Scientist: What surface does this small binder cover on its target, a peptidase M41 domain-containing protein from Planctomycetota?

Target: MTDPQSESSPINDGDPPSETEGTESIAHRNELISTAHHEAGHAVMAVSLGRTIHKVSIAPGKPQFGAARLGHCEIKKGGSKGSHDRLEDDVLILLAGMVAEAQLTGRYCQRGAARDLKDVANLLCTRAASPRQHETLQRRMLSKTEHILSDAAHVEAIKTIANELLTKTTISGRLVRHHFQQAQQRKR

Starting binder: MEEIKISKKEFEELRELAKKAGFRIFENALGGISFNPETGILRFNPDNMDKETFEEMKKYVEEILKKK

The predicted pose of the binder on its target:
Amino acid sequence: MTDPQSESSPINDGDPPSETEGTESIAHRNELISTAHHEAGHAVMAVSLGRTIHKVSIAPGKPQFGAARLGHCEIKKGGSKGSHDRLEDDVLILLAGMVAEAQLTGRYCQRGAARDLKDVANLLCTRAASPRQHETLQRRMLSKTEHILSDAAHVEAIKTIANELLTKTTISGRLVRHHFQQAQQRKR
Amino acid sequence: MEEIKISKKEFEELRELAKKAGFRIFENALGGISFNPETGILRFNPDNMDKETFEEMKKYVEEILKKK
Repeated sequence: MTDPQSESSPINDGDPPSETEGTESIAHRNELISTAHHEAGHAVMAVSLGRTIHKVSIAPGKPQFGAARLGHCEIKKGGSKGSHDRLEDDVLILLAGMVAEAQLTGRYCQRGAARDLKDVANLLCTRAASPRQHETLQRRMLSKTEHILSDAAHVEAIKTIANELLTKTTISGRLVRHHFQQAQQRKR
Repeated sequence: MEEIKISKKEFEELRELAKKAGFRIFENALGGISFNPETGILRFNPDNMDKETFEEMKKYVEEILKKK
């Protein structure tokens, strides 16, 4: 096909589900790519903040209230040292998924980040004296997340880890650290 | 691949306007519309990005840059 535009277009749910196997496969692949970048964002931020990661996966997982999800990042609770402000670090890690995905897609996906954003709001609520301050903290934390992940070595690590996830579905935290360290060493 | 040289101030203004339209333009990103702060180059790269979103972003960015 010399015109790939029709293959890259998102398709609303209005199409008949039968016999469009090629179109459904492309939409599924694009969803996997977005999920891989989302999980790679969590993983890269966590490693950059000194957390130990058990594994990262784009395999479907069961959420806390029964809805399935396409991937997850398991971070060891009580991880290693990075910052003395653990709440801030948790917020940065939670926001990193949707930021990394937006680096790929150009837009924030509210639906794909709904749980992360709810957790961020709950964490920042403990540090806000008013709803206005709560909104300001959310915006500032998002801007900080965007800034950290704009580092060229972080962008490279996210891409590499996302590609590993697309190939292997699940990767170890050791492999995540390896790719992060390699990207940092190639930095010019 | 299309590239445009802009100042850092122009990039910051462009990024804020794009946010209001629902688009995010990042530094050093590999896909979409990305700015390299060391070279001042704004790059348009459709790879790994939804084509409709890319074309909307590109058109919007080009219109903003033309308004001078």

Colleague: It covers a patch of helices and loops. Binder residues 23 to 30 form a loop lying across the target's Ala102 to Tyr108 and Glu146 to Lys159, while the binder's second helix meets target Gly106 and Arg107. All structures and outcomes here come from computer prediction, and real binding may differ.

Scientist: True or false: mutating the binder's asparagine 28 to phenylalanine and aspartate 50 to asparagine changes predicted binding very little.

Colleague: False; predicted binding deteriorates, and no reliable pose emerges. In the starting design, our baseline, loop residue Asn28 hydrogen-bonds to the backbone of target Ser150 and touches Ala152. Phenylalanine cannot make that bond. Asp50 has no steady contact, so position 28 is the likelier cause.

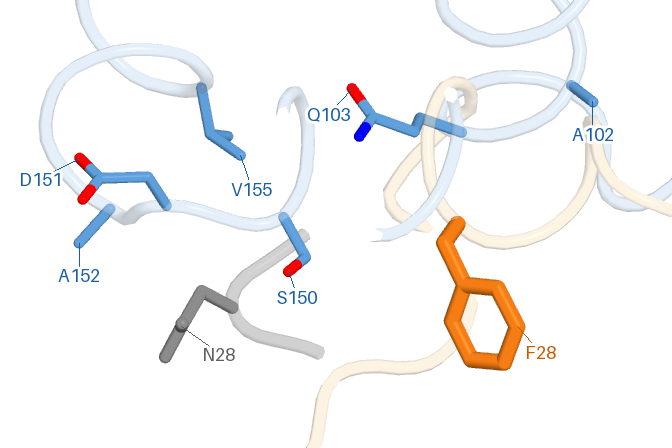
Asparagine 28 to phenylalanine, overlaid on the baseline pose near target Ser150 and Ala152, with the old side chain gray, the new one orange and target residues blue. Throughout, dashed lines are the polar contacts of just the one model drawn; the description keeps to bonds found in a majority of the models.

Scientist: Do phenylalanine 26 to tyrosine and asparagine 28 to valine weaken the interaction?

Colleague: Yes, they are predicted to weaken it, leaving the pose uncertain. Loop residue Phe26 rests against target Ala102, Gln103 and Glu146. Tyrosine adds a hydroxyl there, while valine removes Asn28's hydrogen-bonding amide. Either could be responsible.

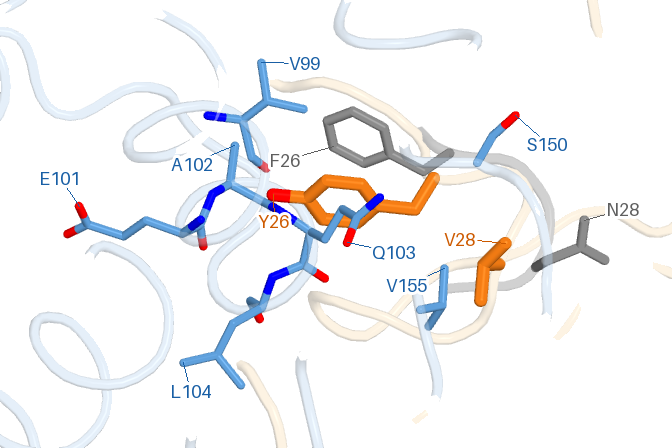
Phenylalanine 26 to tyrosine and asparagine 28 to valine, overlaid on the baseline pose near target Ala102, Gln103 and Ser150.

Scientist: Do arginine 24 to threonine and asparagine 28 to tyrosine improve binding, or are they a liability?

Colleague: They're a predicted liability, again without a dependable pose. Loop residue Arg24 has a backbone hydrogen bond with target Gly106, touches Tyr108 and forms a salt bridge with Glu146. Threonine drops the charge, but Asn28 is also replaced, so the blame is unclear.

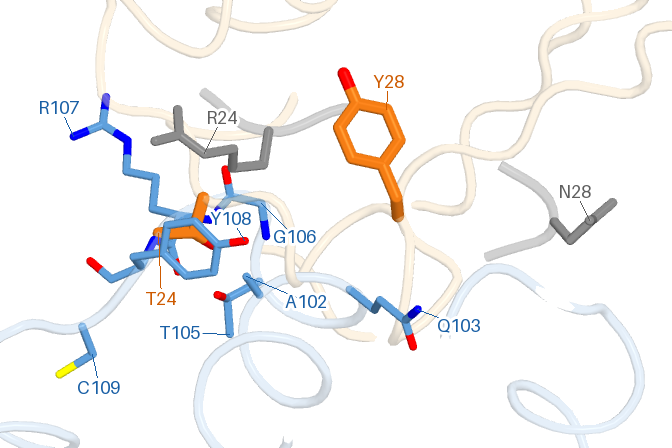
Arginine 24 to threonine and asparagine 28 to tyrosine, overlaid on the baseline pose near target Gln103, Gly106 and Tyr108.

Scientist: Is the effect of phenylalanine 23 to leucine with arginine 24 to leucine positive, negative or null?

Colleague: Positive for predicted affinity, so this becomes the baseline. Leu23 lies against target Arg107, as Phe23 does. Leu24 gives up the salt bridge but keeps the backbone bond and nestles against Gly106, Arg107 and Tyr108. Binder Lys19 now pairs with Glu146, while binder Leu30 and Thr53 gain hydrogen bonds to Gln103 and Arg107, respectively. Neither mutation can claim the gain alone.

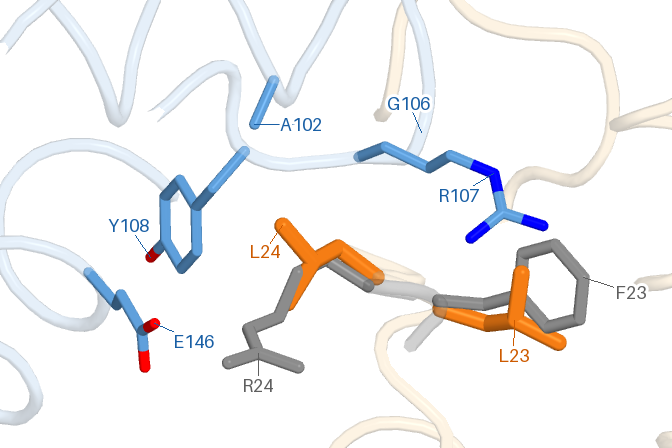
Phenylalanine 23 to leucine and arginine 24 to leucine, beside target Gly106, Arg107 and Tyr108.

Scientist: How should leucine 23 to tyrosine with leucine 30 to arginine rank?

Colleague: Far below the baseline in predicted binding, with no trustworthy pose. Loop residue Leu30 leans on target Val155 and Lys159, so arginine may bring like charges together. A bulkier ring beside target Arg107 could also contribute.

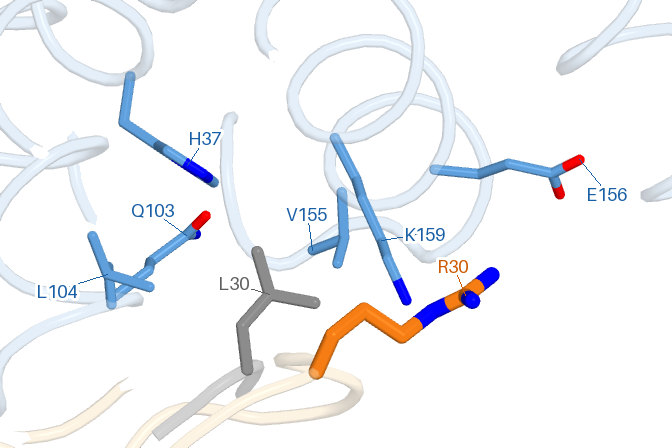
Leucine 30 to arginine, near target Val155 and Lys159.

Scientist: True or false: leucine 30 to lysine alone makes little difference.

Colleague: False; predicted binding worsens. Lysine still reaches target Val155 and Lys159, and binder Ala29 settles against Gln103, but binder residues 30 and 31 lose their backbone hydrogen bonds with Gln103. An uncharged, greasy side chain probably seats this loop better.

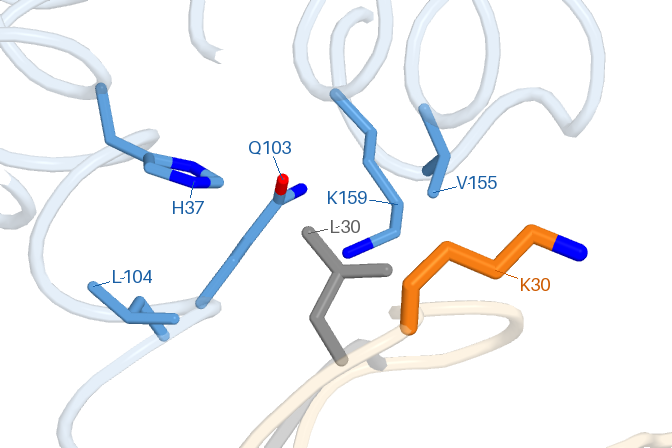
Leucine 30 to lysine, near target Gln103, Val155 and Lys159.

Scientist: Do leucine 30 to valine and methionine 57 to asparagine loosen the interaction?

Colleague: Yes, the predicted loss is large, and the pose is unresolved. Valine is hydrophobic but may be too short to replace leucine against target Val155. Met57, in the second helix, only grazes target Gly106, though its replacement could matter too.

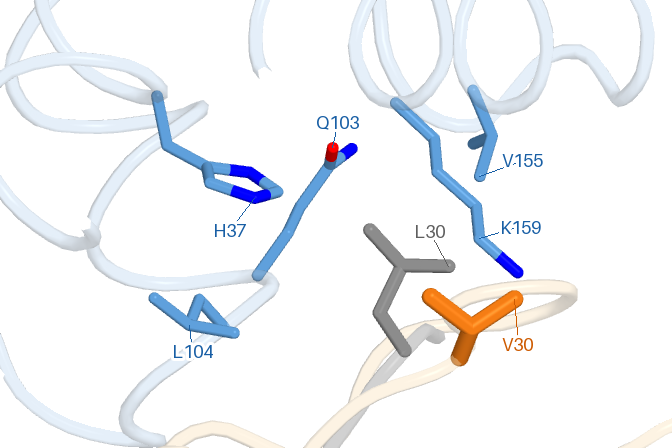
Leucine 30 to valine, near target Val155 and Lys159.

Scientist: Is phenylalanine 26 to tyrosine on its own a help or a liability?

Colleague: A severe predicted liability, with no convincing pose. Phe26 here sits against target Val99, Ala102, Gln103 and Glu146. The only addition is a hydroxyl, suggesting that this partly nonpolar site resents the extra length or polarity.

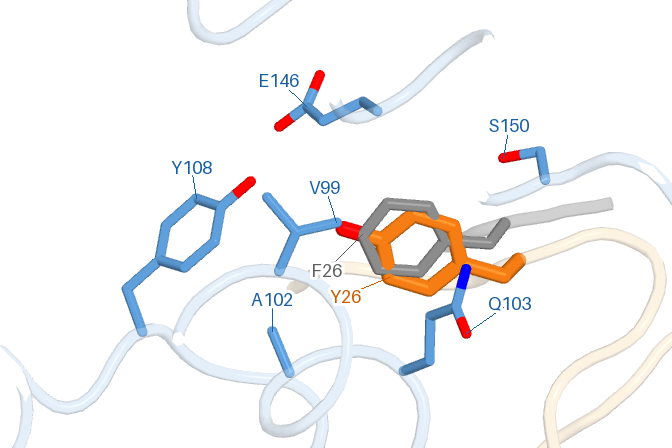
Phenylalanine 26 to tyrosine, near target Val99, Ala102 and Glu146.

Scientist: What is the effect of leucine 24 to arginine with glutamate 27 to proline?

Colleague: Strongly positive for predicted affinity, and both carry forward. The restored Arg24 keeps the backbone bond with target Gly106 and the Tyr108 contact, although binder Lys19 loses its salt bridge. Glu27 merely brushes target Ser150 and Val155, whereas Pro27 rests on Ser150. Proline may stiffen the loop in a useful shape, but its share isn't isolated.

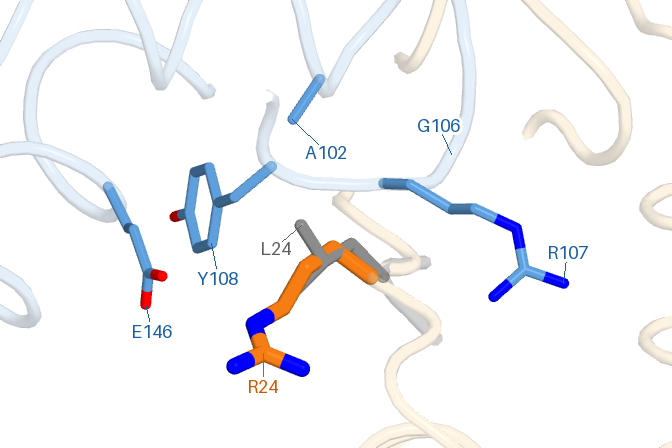
Leucine 24 to arginine, beside target Gly106, Tyr108 and Glu146.

Scientist: Where does asparagine 28 to serine with leucine 30 to arginine rank?

Colleague: Far below the baseline in the prediction, with no clear pose. Serine may be too short to reach target Ser150's backbone as Asn28 does, and arginine again puts a positive charge beside target Lys159.

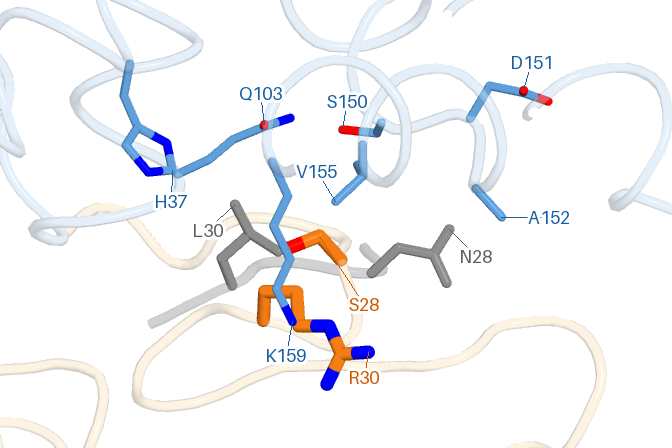
Asparagine 28 to serine and leucine 30 to arginine, overlaid on the baseline pose near target Ser150 and Lys159.

Scientist: True or false: alanine 21 to serine with phenylalanine 26 to tyrosine hardly changes binding.

Colleague: False; predicted binding deteriorates sharply. Ser21, in the first helix, gains a backbone hydrogen bond to target Arg107, which alanine scarcely touches. Tyr26 keeps phenylalanine's contacts, adds target Val99 and hydrogen-bonds to Tyr108, while binder Met57 leaves Gly106. These contacts don't readily explain the drop, but it matches the other Tyr26 variants.

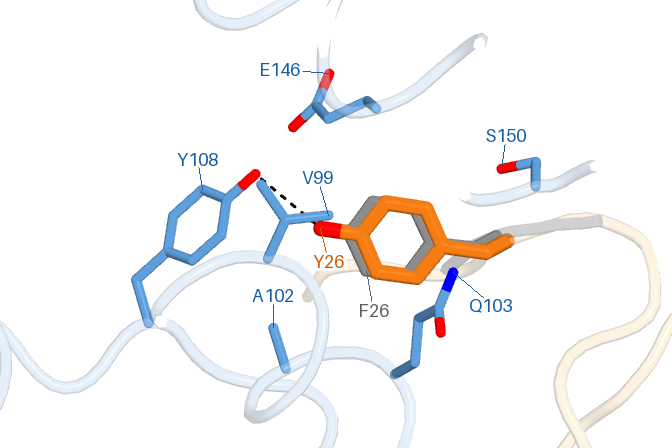
Phenylalanine 26 to tyrosine, near target Val99, Tyr108 and Glu146.

Scientist: Does asparagine 48 to tyrosine weaken the interaction?

Colleague: Yes, it is expected to. Loop residue Asn48 just skims target Leu104, while tyrosine lies against both Ile33 and Leu104. That looks like a sensible hydrophobic match, so the contacts leave the loss unexplained.

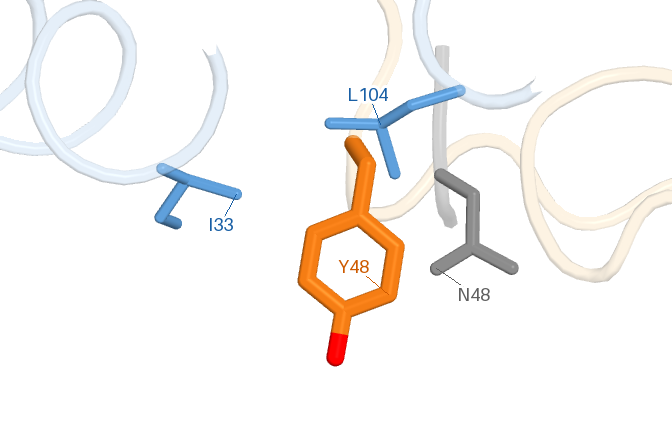
Asparagine 48 to tyrosine, beside target Ile33 and Leu104.

Scientist: Does alanine 29 to aspartate help or hurt?

Colleague: It hurts predicted binding badly, and the pose becomes unreliable. Ala29 makes only light contact with target Gln103, but a larger, charged group may be costly to bury or may distort the loop.

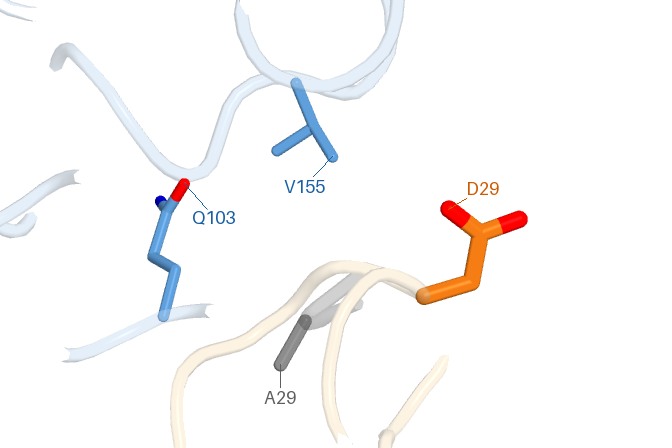
Alanine 29 to aspartate, overlaid on the baseline pose near target Gln103 and Val155.

Scientist: Is phenylalanine 26 to methionine positive, negative or null for affinity?

Colleague: Positive in the prediction, making it the new baseline. Met26 keeps the contacts with target Ala102, Gln103 and Glu146 and also reaches Val99. Tyrosine can reach Val99 too, so the advantage more likely lies in a flexible, nonpolar chain fitting better than a rigid ring.

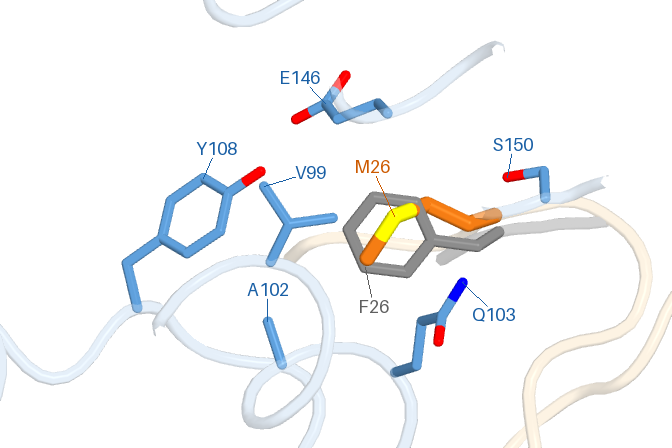
Phenylalanine 26 to methionine, near target Val99, Ala102 and Gln103.

Scientist: How should asparagine 48 to tyrosine with threonine 53 to aspartate rank?

Colleague: Far below the baseline in predicted binding. Tyr48 again adds target Ile33. In the second helix, Asp53 replaces threonine's hydrogen bond to target Arg107 with a salt bridge, and binder Ala21 gains a backbone bond to that arginine. However, binder Glu56 loses its own Arg107 salt bridge, and Met49 and Met57 leave target Thr105 and Gly106. The new contacts seem to displace useful ones.

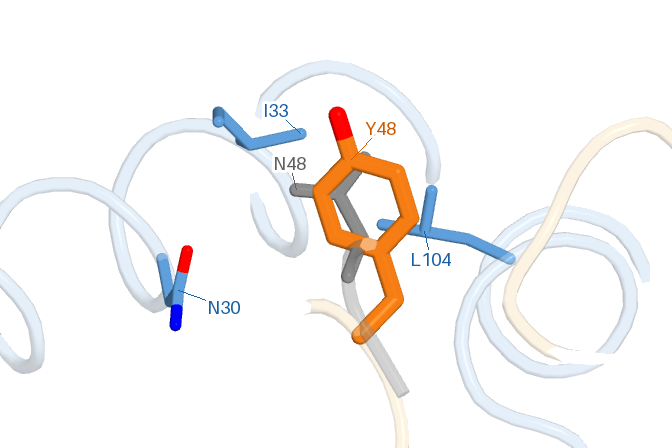
Asparagine 48 to tyrosine, near target Asn30, Ile33 and Leu104.

Scientist: True or false: glutamate 10 to glutamine changes binding very little.

Colleague: True, as predicted, and the baseline stays. Neither residue makes steady target contact from this spot in the first helix.

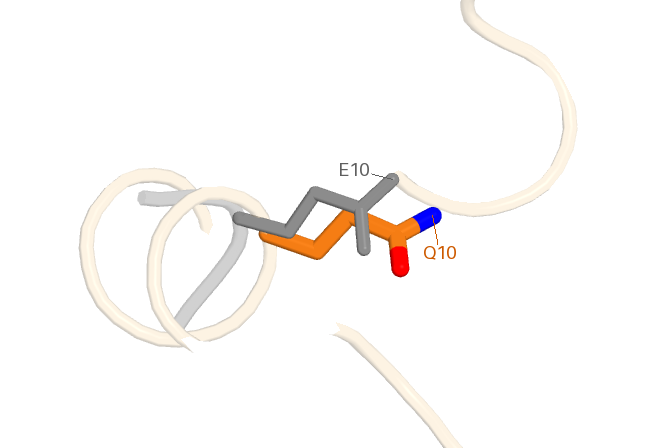
Glutamate 10 to glutamine, with no target residue close enough to draw.

Scientist: Do proline 27 to glutamine and leucine 30 to tryptophan weaken the interaction?

Colleague: Yes, predicted binding falls steeply, with no credible pose. Glutamine removes the rigid ring resting on target Ser150, and tryptophan may be too bulky beside Val155 and Lys159. Their effects can't be separated.

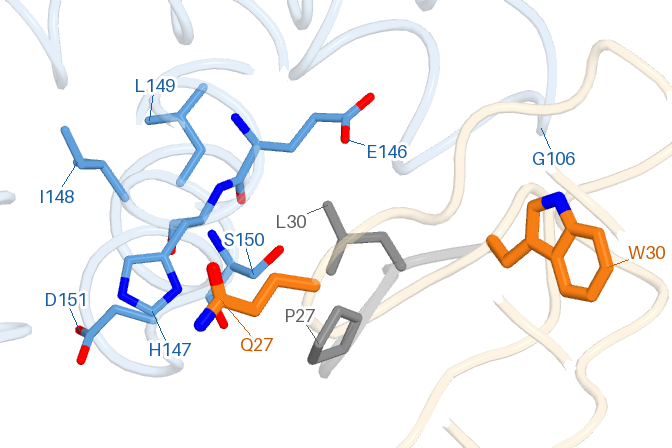
Proline 27 to glutamine and leucine 30 to tryptophan, overlaid on the baseline pose near target Glu146, Ser150 and Asp151.

Scientist: Which design is best overall?

Colleague: The one carrying phenylalanine 23 to leucine, phenylalanine 26 to methionine and glutamate 27 to proline, with Arg24 restored. It has a confidently modelled interface and is predicted to bind far better than the start.

Final binder: MEEIKISKKEFEELRELAKKAGLRIMPNALGGISFNPETGILRFNPDNMDKETFEEMKKYVEEILKKK

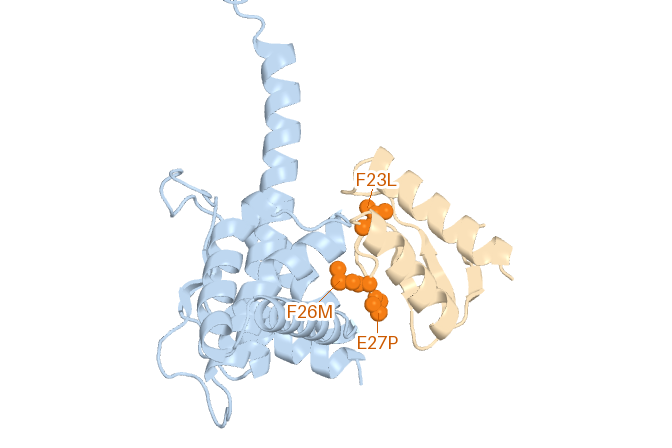
The final complex, with the target pale blue, the binder pale orange and side chains that differ from the start as orange spheres.

Scientist: So what does this target want from a binder?

Colleague: The predictions favor a closely fitted loop, with backbone hydrogen bonds from binder Arg24 to target Gly106 and from Leu30 and Gly31 to Gln103. They favor flexible, nonpolar methionine at 26, small alanine at 29 and medium-sized, hydrophobic leucine at 30. Leu23, rigid Pro27 and hydrogen-bonding Asn28 also belong to the best design, though none is varied alone. Around the loop, binder Thr53 and Glu56 hold target Arg107, and binder Arg15 pairs with target Glu146. The predictions disfavor tyrosine at 26 or 48, aspartate at 29 and positive charge at 30, even where a mutation adds contacts.